Shaping a helical minibinder against YhjD

A surface that mixes oily patches with charges of both signs asks a binder to bury the first without mismatching the second. This site on YhjD, from Sporosarcina, is such a surface, made mostly of helices with strands and a loop alongside. The structures and binding changes described here are computed, and none is confirmed by measurement.

The target sequence, possibly one domain of the protein: MPFLPNEALPYMENYIYLPMLLTILERDRSILEKIPFKLKDPYLYLVDETMNAITVDLQKTAEYLRQHHMKVIRRSTDELFTEYLFLHNGYEDTRRYLNVRLRNRTEELLHQYLRKLERQSF

The starting binder, 68 residues in three helices: VEELLEQFGMMLDWFEQAEENPAFYFRLLFGDDDDDDESPEDFLRSLGRLFRRFVRFFRRQLRRALAQ

Modelled complex:
Amino acid sequence: MPFLPNEALPYMENYIYLPMLLTILERDRSILEKIPFKLKDPYLYLVDETMNAITVDLQKTAEYLRQHHMKVIRRSTDELFTEYLFLHNGYEDTRRYLNVRLRNRTEELLHQYLRKLERQSF
Amino acid sequence: VEELLEQFGMMLDWFEQAEENPAFYFRLLFGDDDDDDESPEDFLRSLGRLFRRFVRFFRRQLRRALAQ
């Protein structure tokens, strides 16, 4: 009997991380616009292209979750943990994430997107 | 079209979560021990910019999908 949970987990986690990463980058972009760099347009372009790539992946995530009838619901949050409910095939899977880990994962994802864009530039 | 509507719903869920507890999400995403600015006002402005960027993106993609 085939199981889907392991291959689905990255998509469910993208639901959590990609909106957070977009929010981080939007603030970073606004800060970059205020700094009087001589040549700041290339930096803004890089941020914009990174946000575009993330948005494409969010669309792929939305399609996957919809097609497989999966949902991610934020249940609760406190100083240390945020709890999410993963719905899949009538099953409920509750997962708790350390808040520090959530932030560290967004930074790791940003590095991955920057590496992808670097390769595409050539 | 259906995946675009699902994407829009996912981002609305995020905006609602972040607006309900902006101090928590500001600390989660931008906080450290040396951060002098603990006000979520800048976070909410960034959230508003992201919302407007996403609405423009969504409208553009929706028009493309319906033209096909």

Each candidate makes substitutions in the template, the best binder so far, and is compared with it.

With F30G, is binding tightened or loosened? Prediction: loosened, by the look of it. F30, in binder helix 2, rests against target I24 and R27. Glycine has no side chain to cover them and tends to destabilize helices, which may be why the variant cannot be placed reliably.

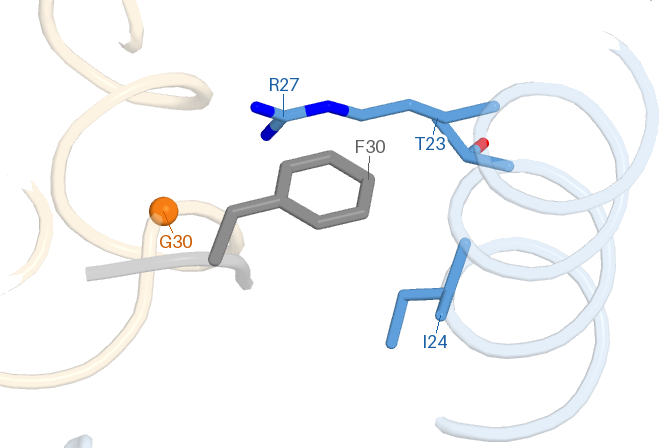
F30G near target T23, I24 and R27, with the old side chain gray, the new one orange and target residues blue. Only one of the repeated predictions is pictured each time, with dashes for its possible hydrogen bonds; only those that persist from model to model count as bonds in the text.

What is the expected affinity change for E3A? Prediction: a large decrease. E3, in binder helix 1, lies against target E63. Removing a like charge ought to help, yet the binding mode becomes uncertain. The contacts do not explain this.

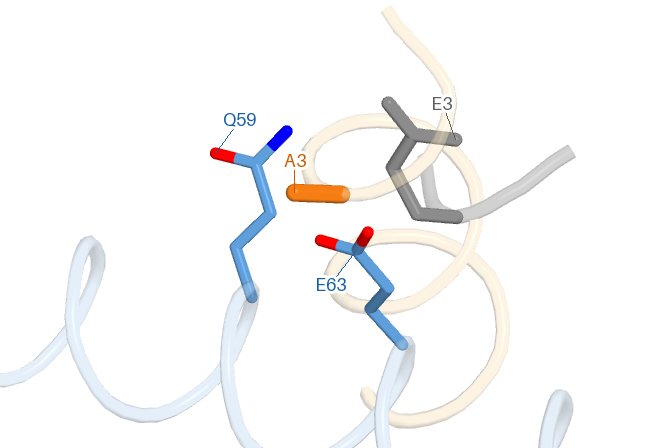
E3A overlaid on the earlier pose, near target Q59 and E63.

What happens to binding when the binder carries F24E+Y25F? Prediction: it probably deteriorates sharply. In helix 2, F24 touches target T77 and N99, while Y25 hydrogen-bonds to target R74. The pair removes a ring and a hydroxyl and leaves no dependable pose, but neither substitution can be singled out.

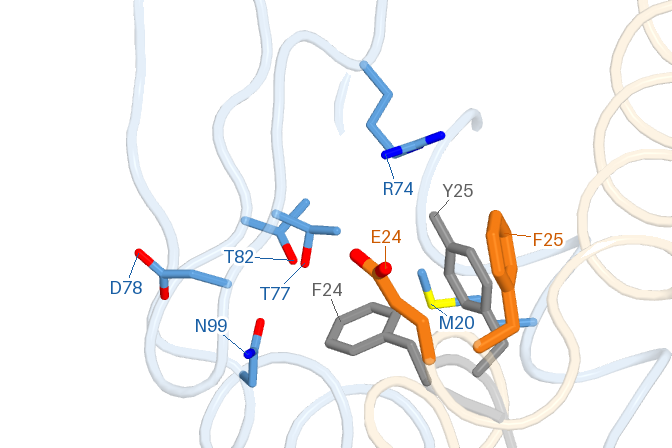
F24E+Y25F overlaid on the earlier pose, near target R74, T77 and N99.

Does Y25H tighten or loosen binding? Prediction: it loosens it greatly, by the look of it. No clear arrangement replaces the one in which tyrosine bonds to target R74. Histidine's smaller, more polar ring may be a poorer surface for the arginine.

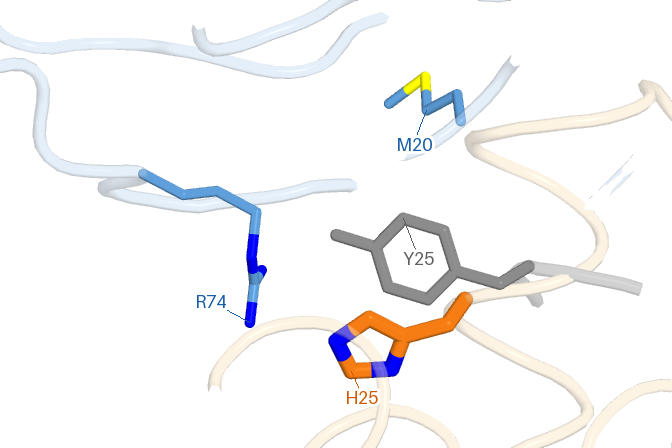
Y25H overlaid on the earlier pose, near target M20 and R74.

What affinity change is expected for F43K+S46K? Prediction: a large decrease. These helix 3 positions meet target T23 and R27, respectively. Two lysines near an arginine could be repelled, and an aromatic contact goes too, though the model is too uncertain to separate these effects.

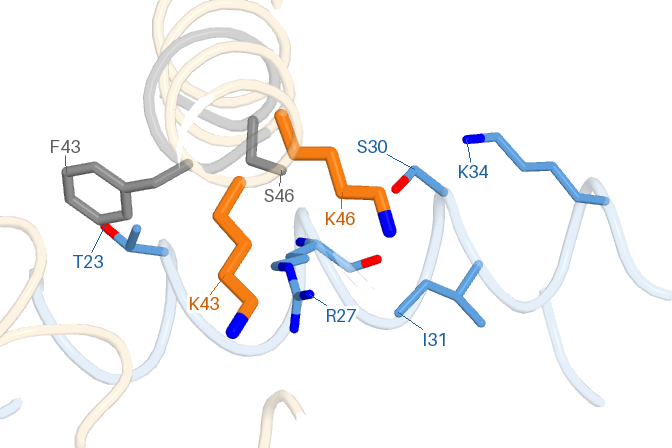
F43K+S46K overlaid on the earlier pose, near target T23, R27 and S30.

How does binding respond to M11Q+F43M? Prediction: it probably deteriorates badly. M11, in helix 1, sits on target P19, L22 and L58, and F43 covers target T23. Polar glutamine on that oily patch, the missing ring, or both may explain why no convincing complex emerges.

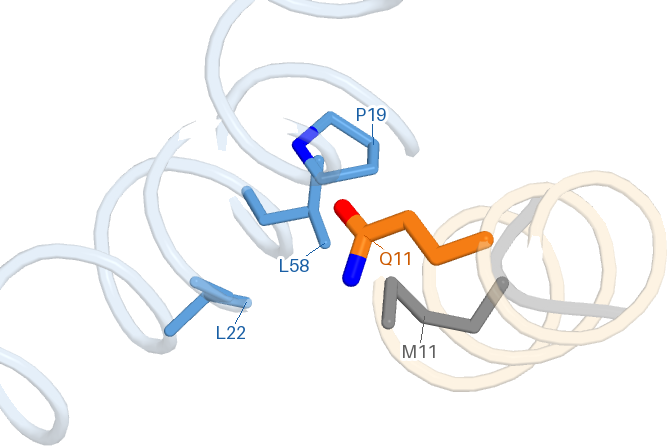
M11Q overlaid on the earlier pose, near target P19, L22 and L58.

With E2Q+W14V+F30R+R49H, is binding tightened or loosened? Prediction: much loosened, it seems. In the template, E2 forms a salt bridge with target R66, and W14 covers target P19, M20 and T23, hydrogen-bonding to the threonine. F30 meets target I24 and R27, and R49 meets target E26 and S30. With all four altered, the pose is unresolved and the cause cannot be assigned. The starting binder is still the template.

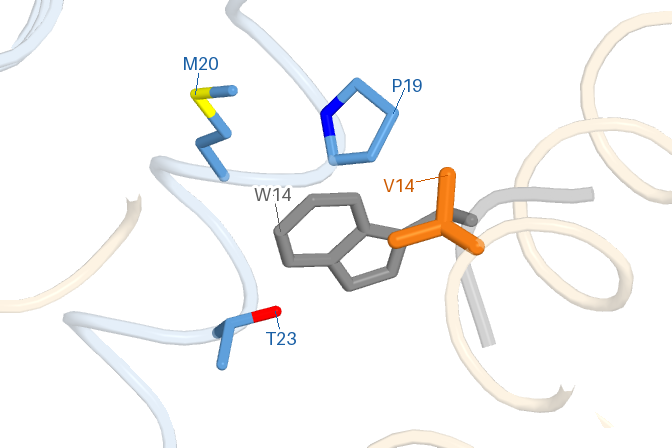
W14V overlaid on the earlier pose, near target P19, M20 and T23.

What is the expected affinity change for Q17D? Prediction: a large increase. Q17, in helix 1, hydrogen-bonds to R74 on a target strand, and aspartate turns this into a salt bridge. Binder N21 also gains a hydrogen bond to that arginine, and binder M11 reaches target Q59. Pairing the arginine's charge is the likely benefit. Q17D joins the template.

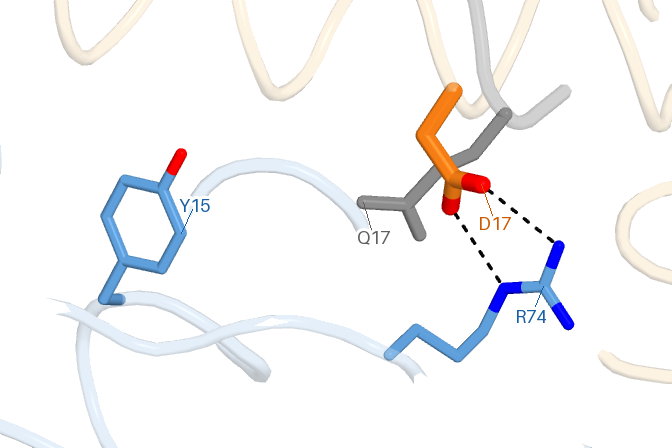
Q17D near target Y15 and R74.

What happens to binding with D42E? Prediction: it probably stays level. D42, in helix 3, forms a salt bridge with target R27, whereas the longer glutamate only leans against it. That bridge appears to matter little, and the template is unchanged.

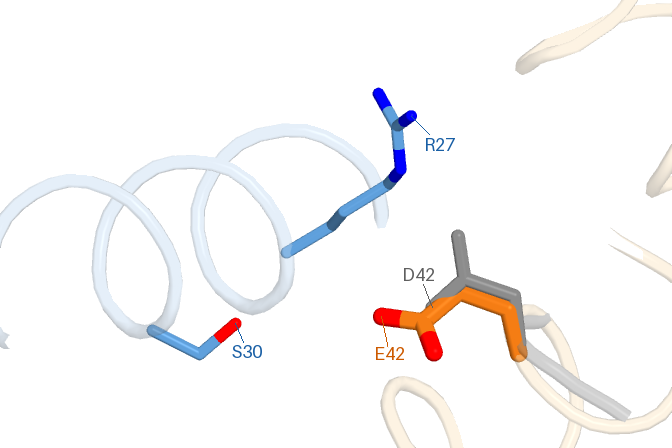
D42E near target R27 and S30.

Does M11I+F24D tighten or loosen binding? Prediction: it tightens it, by the look of it. Isoleucine keeps position 11 hydrophobic, holding target L58 and exchanging Q59 for A62. Binder F24, by now against target R74, T77 and T82, becomes an aspartate that gives up T82 but adds another salt bridge to R74. Binder Y25 settles against that arginine and binder R27 reaches target D78 and E79, while binder W14 and N21 lose some contacts.

Either substitution could supply the gain, and both enter the template. An acid is evidently acceptable at 24, so charge alone is unlikely to explain the F24E+Y25F result.

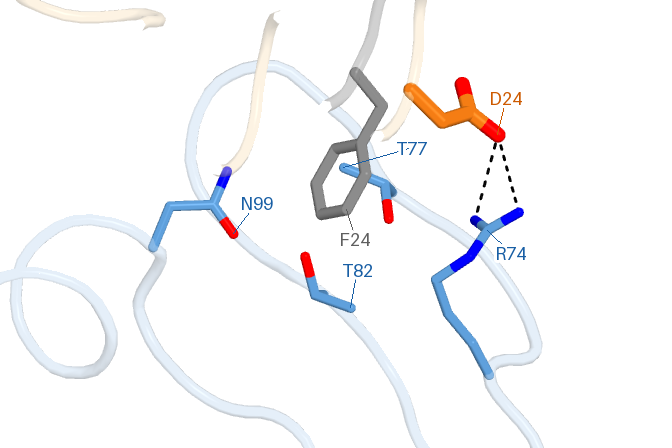
F24D near target R74, T77, T82 and N99.

What affinity change is expected for Q7E+Y25F? Prediction: none to speak of. Q7, in helix 1, hydrogen-bonds to target Q59 and E63. Glutamate drops those bonds and pairs with target R66, but sits near the like charge of E63, and binder E6 loses its own bridge to R66. Phenylalanine at 25 lies on target R74 as tyrosine does, suggesting the hydroxyl is dispensable in this template. Neither is kept.

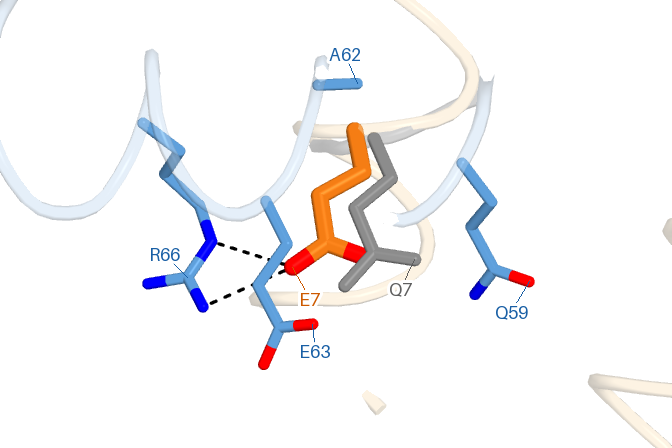
Q7E near target Q59, A62, E63 and R66.

What happens when the binder carries I11D+W14F+D37E+L50K? Prediction: binding probably deteriorates severely. I11 touches target L58 and A62, W14 touches target P19, and L50, in helix 3, covers target L22 and T23. D37 has no lasting contact. Charges at two hydrophobic positions plausibly explain the lack of a trustworthy pose, though no substitution is isolated.

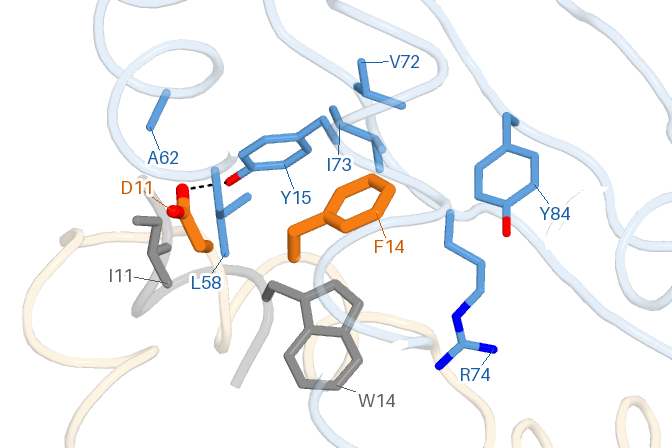
I11D+W14F, with target Y15, L58, A62 and R74 among the residues drawn.

With Q7E alone, is binding tightened or loosened? Prediction: seemingly neither. Binder E7 again takes target R66 from binder E6, giving up hydrogen bonds and approaching target E63. One bridge seems merely to replace another, and the template stands. The matching outcome also supports Y25F being neutral here.

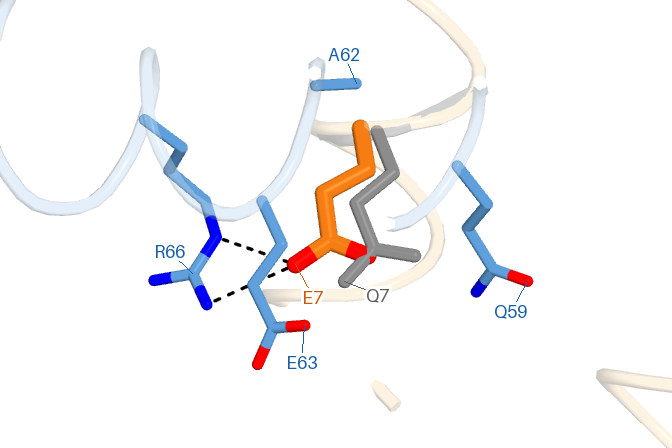
Q7E on its own, near target Q59, A62, E63 and R66.

What is the expected affinity change for E6L+R53E? Prediction: a decrease. Leucine at 6 still touches target R66 but cannot form a salt bridge. R53, in helix 3, pairs with target E26 and D48, hydrogen-bonds to N52 and rests on M51, despite the nearby target R29. Glutamate loses all this and faces E26 with a like charge. Binder Q61 also loses its bond to target Q59. The charge reversal is a plausible cause, but is not tested alone.

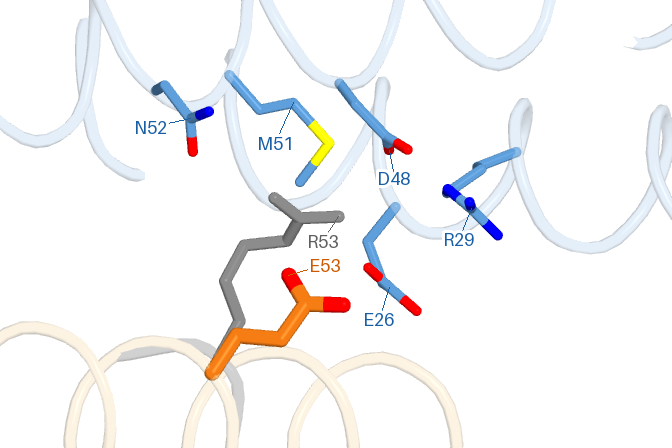
R53E near target E26, R29, D48, M51 and N52.

How does the current template's binding respond to D42E? Prediction: it probably stays level. Neither acid at 42 now holds a persistent target contact, so the extra length has little to act on. It is not adopted.

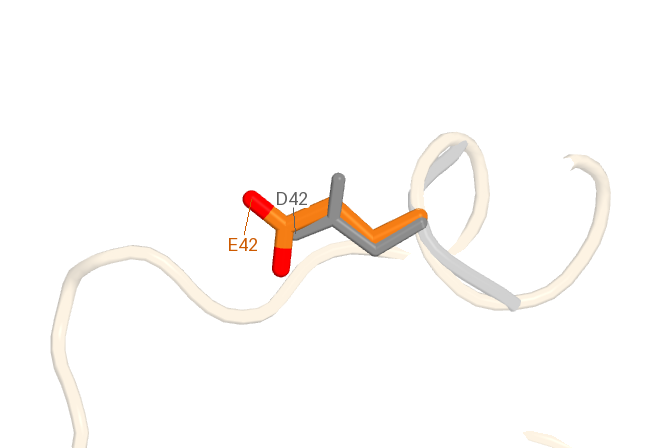
D42E, with no target residue close enough to draw.

With Q7E+L29I+P40I+D42E, is binding tightened or loosened? Prediction: tightened, by the look of it. E7 again takes over target R66 from binder E6, this time keeping a hydrogen bond to target Q59. I29, in helix 2, covers target M20, T23 and I24 just as leucine does. Positions 40 and 42 make no steady contact before or after. Binder F30 gains target T23, while binder D32 loses its bridge to target R103.

Q7E and D42E are each neutral alone, which points toward L29I, P40I or a combined effect, but the contacts offer no clear explanation. All four are kept.

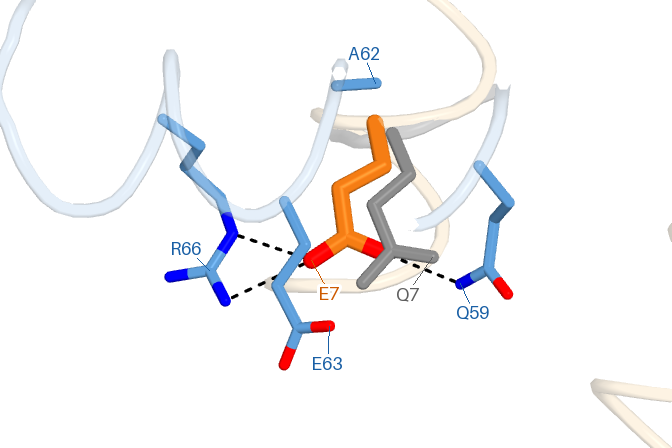
Q7E in the combined variant, near target Q59, A62, E63 and R66.

This candidate is the best overall, with a confidently modelled interface and much stronger predicted binding than the start. It carries Q7E+M11I+Q17D+F24D+L29I+P40I+D42E.

Its sequence: VEELLEEFGMILDWFEDAEENPADYFRLIFGDDDDDDESIEEFLRSLGRLFRRFVRFFRRQLRRALAQ

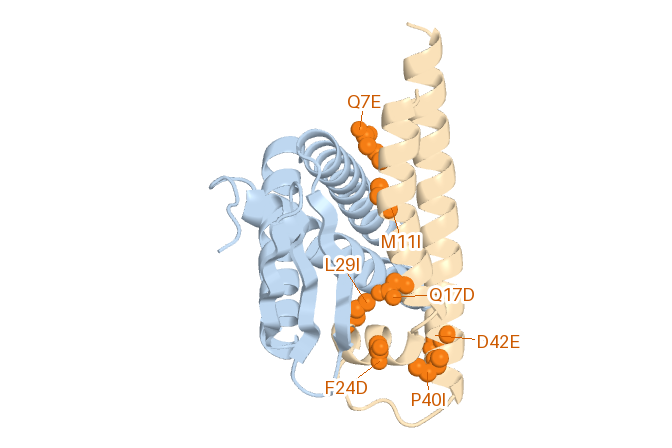
The final complex, target pale blue and binder pale orange, with side chains that differ from the start as orange spheres.

The predictions favor acids around target R74, most clearly aspartate at binder position 17, with another at 24 and tyrosine or phenylalanine alongside at 25. They favor a hydrophobic face, in which binder M10 and I11 cover the target's L58 to L65 stretch, and binder W14, L28, I29, F30, F43 and L50 cover its P19 to I24 stretch. At the edges, the modelled interface pairs an acid at binder 6 or 7 with target R66, and binder R49 and R53 with target E26 and D48.

The predictions disfavor glycine at binder 30, histidine at 25 and, for unclear reasons, alanine at 3. On the weaker evidence of combined substitutions, they also argue against polar or charged residues at 11 and 50, a smaller side chain at 14, lysines at 43 and 46, and an acid at 53.